# Nanobody mutations against an ACT domain protein

The starting design is a 112-residue nanobody that sits mainly against the beta strands of its target, an ACT domain-containing protein from Methanocorpusculaceae.

Target sequence: MTEKYIIKQLSIFSENKAGKLAAIAKIFLDTGVSIQAFNIAEANNFGVIRAIVDKPEIAFNEFAKQNYALQYTDVLAIKMKDVPGGLYEVANLLGGLGINIEYAYAFRSGDYGALIVKVTNPREAALKIVEAGIELLPAKDYNF

Starting nanobody: EVQLVESGGGLVQAGGSLRLSCVASGITVSRLALAWYRQPPGNERDWVATIAPGKLKYADSVKGRFTVSRDNAKNTLYLQMNSLEPEDTATYYCWDVLDDIWGQGTLVTVSS

A model of the two together, with the target as the first chain:
Amino acid sequence: MTEKYIIKQLSIFSENKAGKLAAIAKIFLDTGVSIQAFNIAEANNFGVIRAIVDKPEIAFNEFAKQNYALQYTDVLAIKMKDVPGGLYEVANLLGGLGINIEYAYAFRSGDYGALIVKVTNPREAALKIVEAGIELLPAKDYNF
Amino acid sequence: EVQLVESGGGLVQAGGSLRLSCVASGITVSRLALAWYRQPPGNERDWVATIAPGKLKYADSVKGRFTVSRDNAKNTLYLQMNSLEPEDTATYYCWDVLDDIWGQGTLVTVSS
């Protein structure tokens, strides 16, 4: 029942050097895969590029063929109001449910914001979130 | 669920060698970005080495003495440490970069 909310994120190991984002973006271009959202995280001398894309399997296979280290990461997308306080409202509700957010990134989607969150147990978290009346965005809006 | 378990630490004299192991479960090491870190007593964790497909890098302080390798059949990452010095004394950790998962660590003590 909660599986429809589980979004597959690509987590791609990358070196910290000029042109790294362009090289990764070229792979998406060459495979015809559209980026729905992305984030870059730096870890010491290396980085992790996090991308939510329409066709994650096609991209994954091409990155793997080109010897990138990558994984799928299950994430959730929480709808938030696109007004002052929208992030606070979502963060406060998740804290009240005891859901630990390992990381999050936000982006605008039409008339609302979407908060992408990585949590420890996404299926359990999704159940709690839906039961609390908080709107999760379906995975089909991101992976299609 | 990914788990990483380090072993192989112990007491060794300066100039000696040790091989550390990091056994992974829940994932296959051949496709991972994995790193070794160490935490000297009373200090912060220091990066030692990183291995990923087609990529292998070492901290300058360990180049030529330490070697990282994978054994895909055993789903294990190794850190071979040669020519050990007292400054190599630390708890050594294996880290799964993409999942942000650390092992519990294994203590290496190098006596002078």
């Amino acid at each position: 029942m909660t599986e429809k909310y589980i979004i597959k994120q690509l987590s791609i190991f990358s070196e910290n050097k000029a042109g790294k984002l362009a090289a990764i973006a070229k792979i998406f271009l060459d495979t015809g895969v559209s980026i729905q959202a992305f984030n870059i995280a730096e870890a010491n001398n290396f980085g992790v590029i996090r991308a939510i894309v329409d066709k994650p399997e096609i991209a994954f296979n091409e990155f793997a063929k080109q010897n990138y280290a990558l994984q799928y990461t299950d994430v959730l997308a929480i709808k938030m109001k696109d007004v002052p306080g929208g992030l606070y409202e979502v963060a406060n509700l998740l804290g009240g449910l005891g859901i630990n957010i390992e990381y999050a990134y936000a982006f605008r989607s039409g008339d609302y914001g979407a908060l992408i969150v990585k949590v420890t147990n996404p299926r359990e978290a999704a159940l709690k979130i839906v039961e609390a009346g908080i709107e999760l965005l379906p995975a089909k809006d991101y992976n299609f | 669920e990914v788990q990483l378990v380090e072993s192989g630490g112990g007491l060794v004299q300066a100039g000696g060698s040790l091989r550390l192991s990091c056994v992974a479960s829940g994932i296959t090491v051949s496709r991972l970005a994995l790193a070794w870190y160490r935490q000297p007593p009373g200090n912060e964790r220091d990066w030692v080495a990183t291995i990923a497909p087609g990529k292998l890098k070492y901290a300058d302080s360990v180049k030529g003495r330490f070697t990282v390798s994978r054994d895909n059949a055993k789903n294990t990452l190794y850190l071979q440490m040669n020519s050990l010095e007292p400054e190599d004394t630390a708890t050594y950790y294996c880290w799964d970069v993409l999942d942000d998962i650390w092992g519990q660590g294994t203590l290496v003590t190098v006596s002078s």

Numbering is sequential along each chain and follows no antibody scheme. Binder Ala33 in CDR1, Thr50, Ala52 and Lys55 in CDR2, and Val97 and Leu98 in CDR3 gather around target Phe13, while framework Tyr37 hydrogen-bonds to target Asn44. All structures and outcomes here are computed predictions, not assay results. Each trial is compared with the working design, the best so far, which is initially the starting nanobody.

1. Is the P53D/L98G variant predicted to strengthen or weaken binding? It is predicted to weaken it and is dropped. Binder Pro53 rests on target Asn67 and Ala69, and binder Leu98 covers a patch including target Phe13, Val48 and Leu70. The variant cannot be placed reliably; losing leucine's nonpolar bulk and adding a charge are both possible causes.

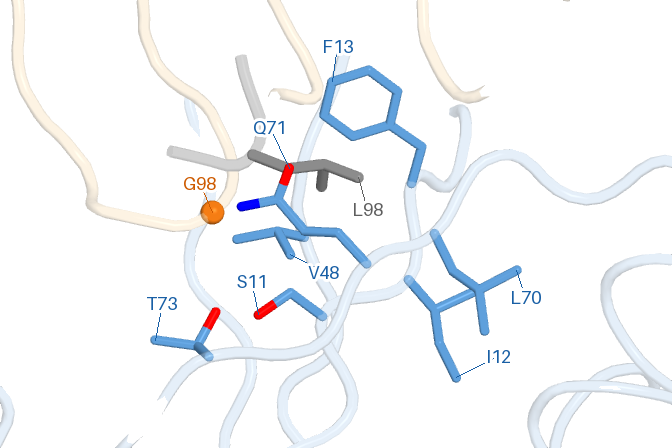
L98G near target Phe13, Val48 and Leu70, with the old side chain gray, the new residue orange and the target's residues blue. These views use one predicted model apiece and draw its polar contacts as dashes; the description keeps to bonds found in a majority of the models.

2. Does P53N/L98F/D99M weaken or strengthen binding? Predicted binding weakens, and the working design stays. Binder Asp99 only grazes target Gln71, so it has little contact to lose. Phenylalanine may fit the leucine's patch poorly, but the modelled complex is too uncertain to single out any mutation.

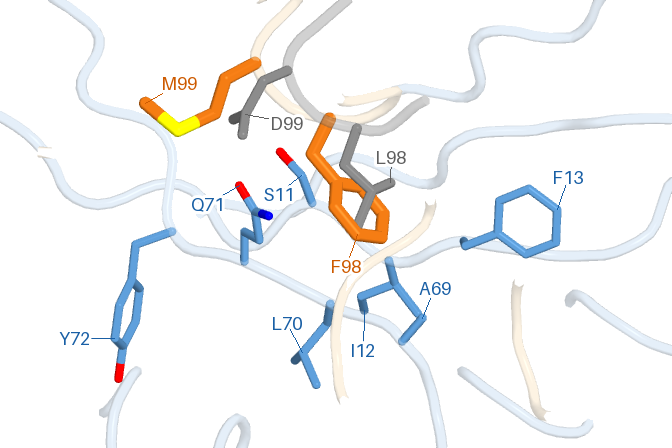
L98F/D99M beside target Phe13, Leu70 and Gln71.

3. What does V97T/L98G do to the interaction? It loosens the modelled interaction and is discarded. Binder Val97 and Leu98 both lie against target Phe13. No dependable arrangement emerges, though making one side chain polar and deleting the other plausibly strips hydrophobic cover from that ring.

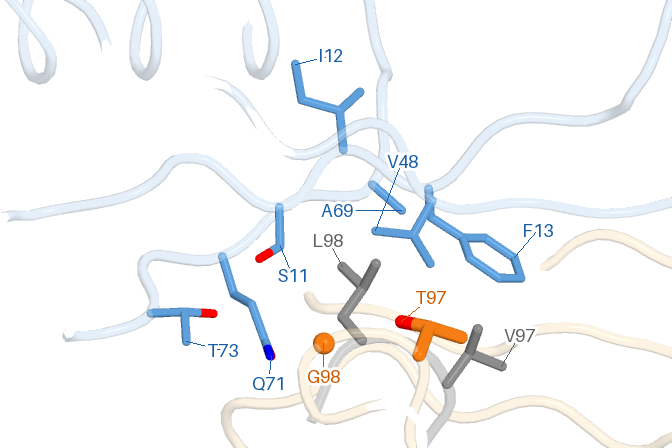
V97T/L98G with target Ser11, Phe13 and Val48.

4. Is I27F/R31G predicted to strengthen or weaken binding? It is predicted to weaken it, so neither mutation is kept. In CDR1, Ile27 brushes target Gln71 and Arg31 leans on target Ala64. Glycine removes a contacting side chain and may make the loop more flexible, but the new contacts are unresolved.

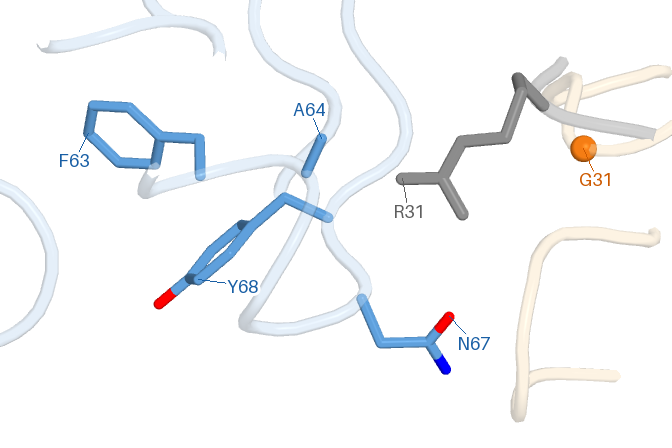
R31G near target Phe63, Ala64 and Asn67.

5. Does R31K/A33T weaken or strengthen binding? Computed binding weakens, and the pair is set aside. Lysine keeps the charge of binder Arg31, while threonine enlarges binder Ala33, which touches target Phe13. Crowding at the ring is conceivable, although the variant has no trustworthy placement to show it.

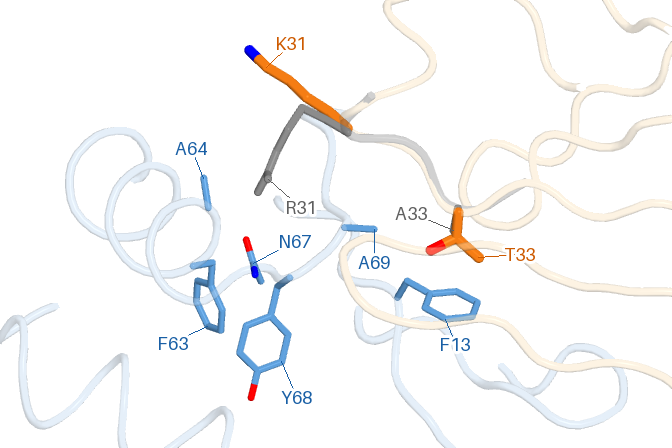
R31K/A33T laid onto the earlier design's pose, near target Phe13 and Ala64.

6. What does R31P/L98A do to the interaction? It is predicted to loosen it, leaving the working design unchanged. Proline restricts the CDR1 backbone, and alanine is probably too short to span target Phe13, Val48 and Leu70 as leucine does. Either could matter, since the binder's position becomes uncertain.

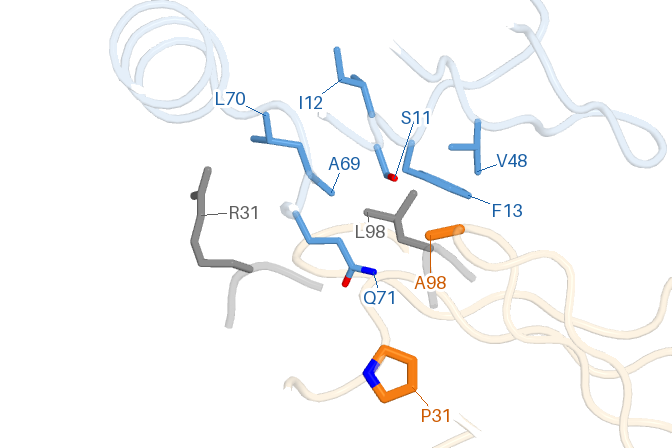
R31P/L98A with target Phe13, Val48 and Leu70.

7. Is R31S/P53N expected to strengthen or weaken binding? It is expected to weaken it and is dropped. Small polar residues replace the arginine on target Ala64 and the proline on target Asn67 and Ala69. Without a reliable complex, the contacts do not explain the loss.

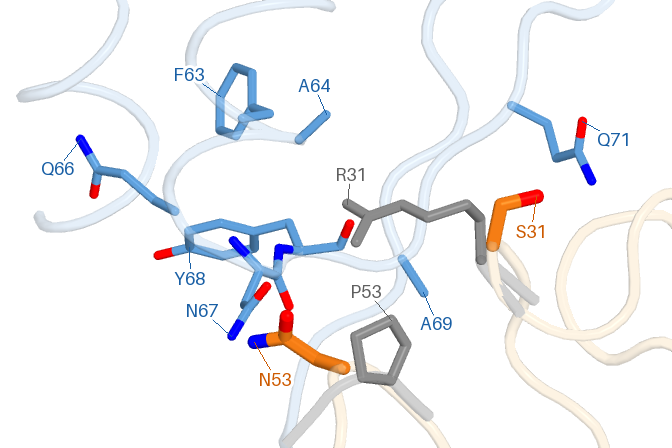
R31S/P53N laid onto the earlier design's pose, beside target Ala64, Asn67 and Ala69.

8. Does L98I/D99N weaken or strengthen binding? Predicted binding strengthens, and this becomes the working design. Binder Ile98 retains leucine's contacts apart from target Val48. Binder Asn99 hydrogen-bonds to target Gln71, which aspartate hardly reaches, and binder Ile27 now settles against the same glutamine. An amide can both donate and accept hydrogen bonds, which may suit this partner, but the mutations share the credit.

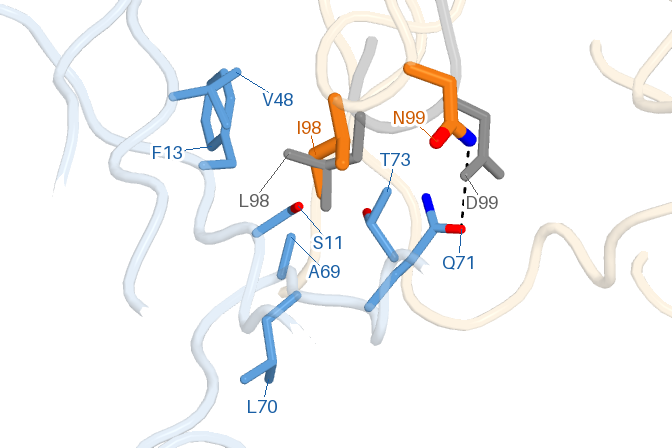
L98I/D99N beside target Phe13, Val48 and Gln71.

9. What does L32T/P53A do to the interaction? It tightens the modelled interaction, and both mutations carry forward. Binder Thr32 hydrogen-bonds to target Gln71, where leucine only makes packing contact. Binder Ala53 stays against target Asn67 and adds a hydrogen bond through its own backbone, perhaps because alanine has the NH that proline lacks. Binder Lys57 replaces Lys55 against target Glu15, and binder Ile27 loses its packing on target Gln71.

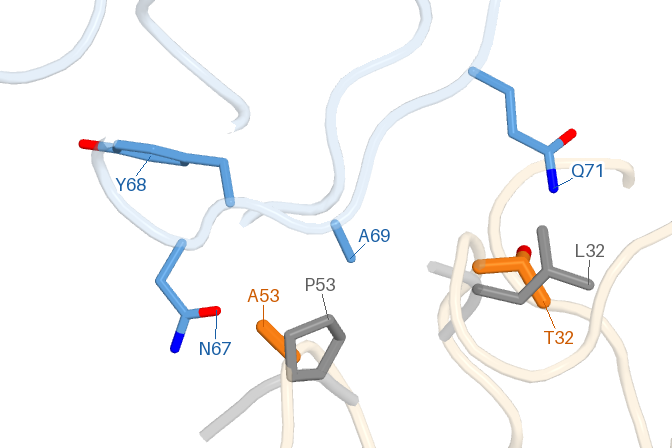
L32T/P53A with target Asn67, Ala69 and Gln71.

10. Is A52I/K57N/W95N predicted to strengthen or weaken binding? It is predicted to weaken it greatly and is discarded. In the working design, Ala52 touches target Phe13, Lys57 forms a salt bridge with target Glu15, and Trp95 lies on target Ala43 and Asn44. The variant finds no convincing fit. Crowding, lost charge pairing and lost aromatic surface could each contribute.

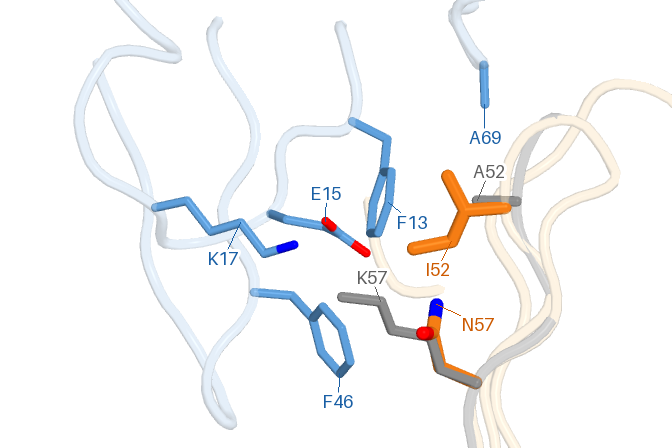
A52I/K57N laid onto the earlier design's pose, near target Phe13, Glu15 and Lys17.

11. Does A53D/N99L weaken or strengthen binding? Computed binding weakens, so the working design stays. Binder Asp53 keeps the bond to target Asn67 and gains contact with target Phe13, a salt bridge to target Lys20 and a hydrogen bond to the backbone of target Ala69. Binder Leu99 touches target Gln71 but loses asparagine's hydrogen bond. That loss, or the cost of partly burying a charge, may outweigh the contacts gained here and elsewhere.

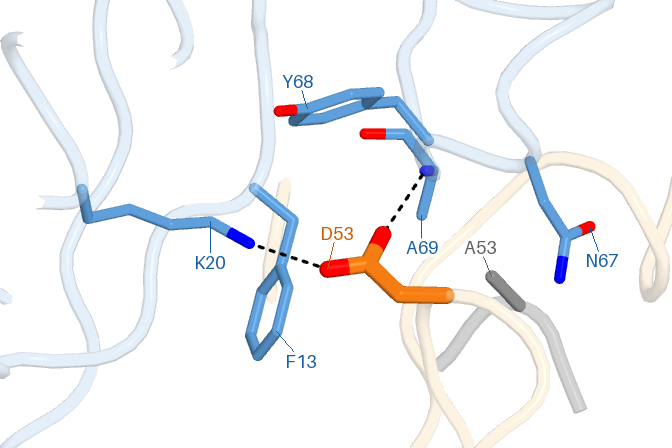
A53D among target Phe13, Lys20, Asn67 and Ala69.

12. What does S30V/R31N/G54Q do to the interaction? It is predicted to tighten it, and all three join the working design. Binder position 30 has no steady contact before or after, and position 31 only skims the target. Unlike glycine, binder Gln54 rests on target Asn67 and bonds to it through its own backbone. This plausibly helps, though it is not tested alone, and binder Ile98 loses contact with target Ser11.

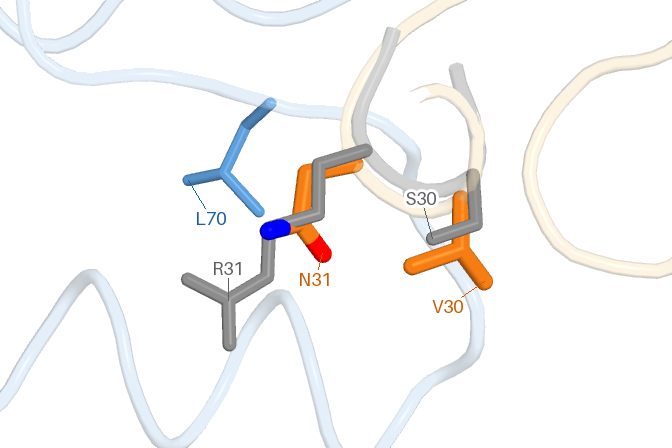
S30V/R31N near target Leu70.

13. Is D96E/I98V predicted to strengthen or weaken binding? It is predicted to weaken it sharply and is dropped. Binder Glu96 turns a glancing contact with target Gln71 into a hydrogen bond, but binder Val98 loses isoleucine's hold on target Phe13 and Leu70. Some packing on target Asn44, Phe46 and Ala69 also goes. The added bond apparently cannot offset these losses.

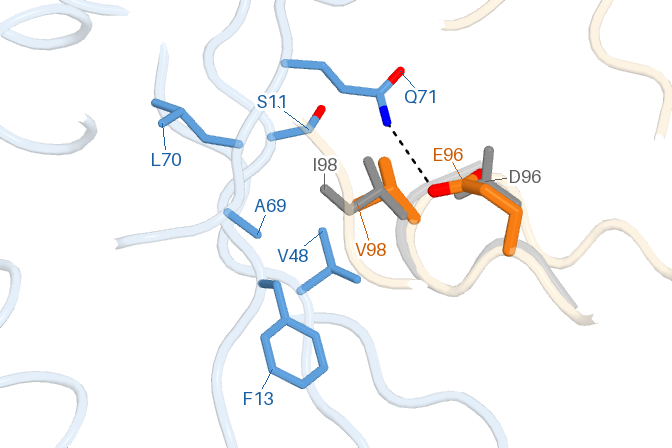
D96E/I98V with target Phe13, Leu70 and Gln71.

14. Does V29I/V97I weaken or strengthen binding? Predicted binding strengthens greatly, making this the working design. Binder Ile97 keeps valine's contact with target Phe13 and also reaches target Phe46. Binder Ile29 merely brushes target Gln71, but its neighbors Thr28 and Val30 gain backbone hydrogen bonds to that glutamine, while binder Thr32 packs there in place of Ile98. Fuller nonpolar packing and a resettled CDR1 may both contribute.

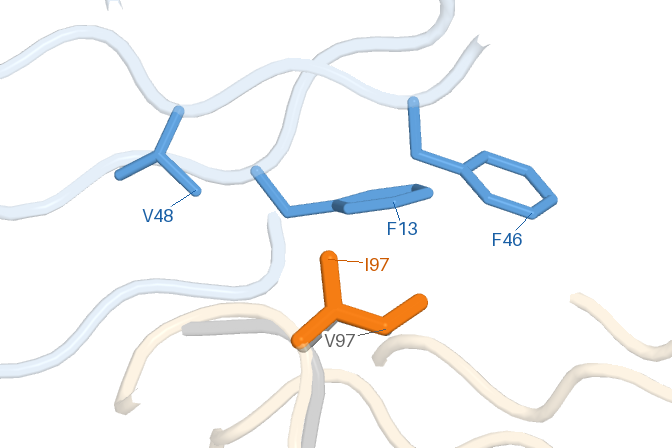
V97I beside target Phe13, Phe46 and Val48.

15. What does T50Y/A52S do to the interaction? It loosens the computed interaction and is not kept. Binder Tyr50 packs against target Phe13 and Phe46, which threonine only grazes, and hydrogen-bonds to target Glu15. Binder Ser52 still touches target Phe13. However, binder Lys57 and Ala53 lose their packing on target Glu15 and Ala69, respectively. Tyrosine may displace useful neighbors, or serine's hydroxyl may suit the ring poorly.

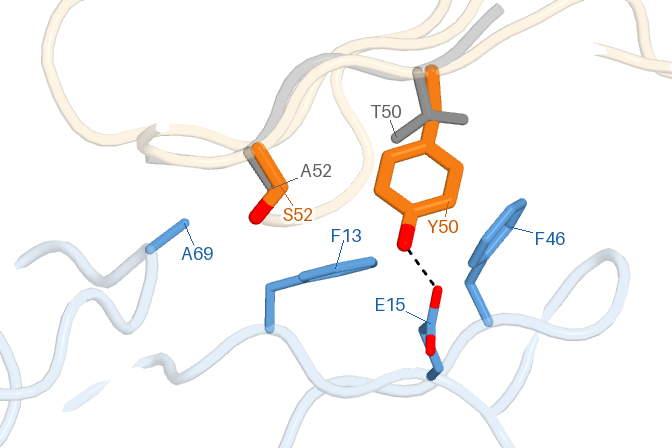
T50Y/A52S near target Phe13, Glu15 and Phe46.

16. Is N31V/I97W expected to strengthen or weaken binding? It is expected to weaken it severely and is discarded. Binder Asn31 shares a backbone-to-backbone hydrogen bond with target Leu70, and binder Ile97 fits against target Phe13 and Phe46. The variant cannot be positioned with confidence. Tryptophan may be too large, and valine may disturb the CDR1 backbone.

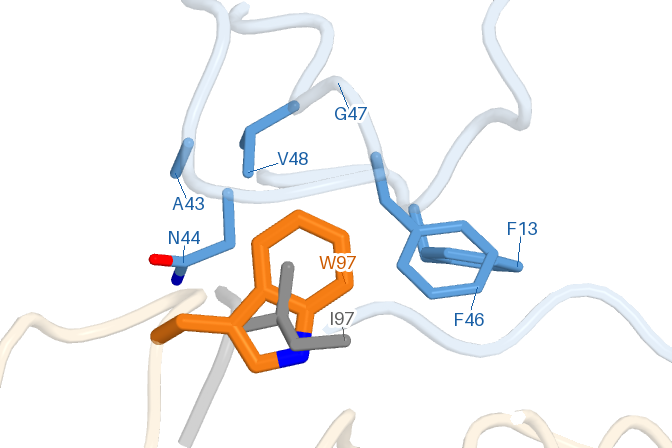
I97W with target Phe13, Phe46 and Val48.

17. Does Q54F/I98V weaken or strengthen binding? Modelled binding weakens greatly, and the working design stands. Binder Gln54 engages target Asn67, and binder Ile98 touches target Ser11, Phe13 and Leu70; their replacements have no reliably predicted contacts. Valine at 98 also accompanies the large loss in trial 13, suggesting that it is too short, though neither trial isolates it.

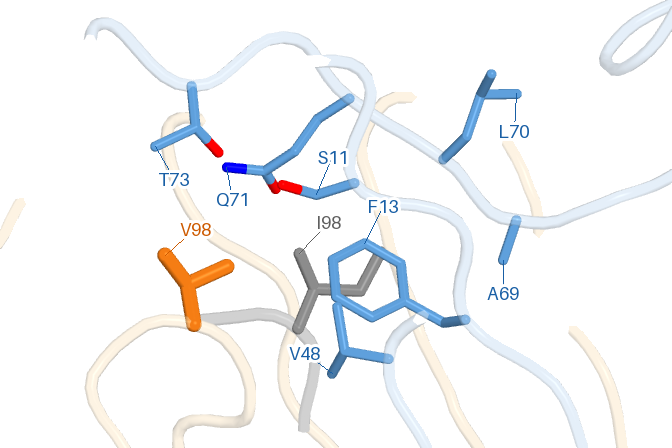
I98V near target Ser11, Phe13 and Leu70.

The best design overall comes from trial 14 and carries V29I/S30V/R31N/L32T/P53A/G54Q/V97I/L98I/D99N. It is predicted to bind far better than the start, with a confidently modelled interface.

Final nanobody: EVQLVESGGGLVQAGGSLRLSCVASGITIVNTALAWYRQPPGNERDWVATIAAQKLKYADSVKGRFTVSRDNAKNTLYLQMNSLEPEDTATYYCWDIINDIWGQGTLVTVSS

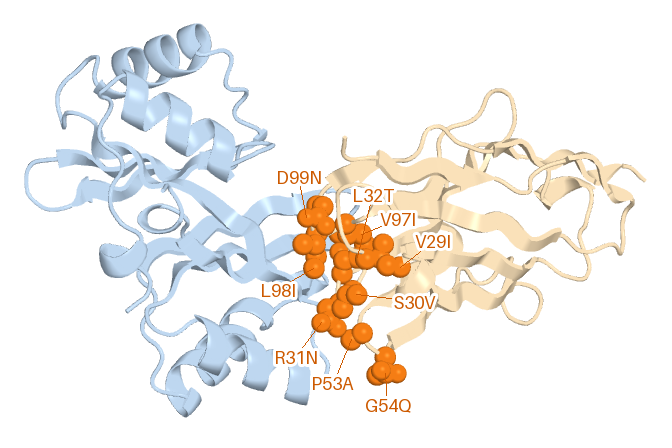
The whole final complex, with the target pale blue, the binder pale orange and side chains that differ from the start as orange spheres.

The predictions favor a closely fitted nonpolar center on target Phe13 and Phe46. That means isoleucine at binder positions 97 and 98, small alanines at 33 and 52, and tryptophans at 47 and 95. Around it they favor polar contacts: binder Asn99 and the CDR1 backbone bonding to target Gln71, with binder Thr32 alongside; the backbone of binder Asn31 pairing with target Leu70; binder Ala53 and Gln54 against target Asn67; and positive binder Lys57 opposite target Glu15.

Because the mutations come in groups, preferences at single positions remain inferences. On the binder, the predictions argue against shortening 98, placing aromatics at 50, 97 or 98, enlarging 33 or 52, putting aspartate or asparagine at 53, and making 99 nonpolar. They favor adding hydrogen bonds while keeping the existing packing largely intact.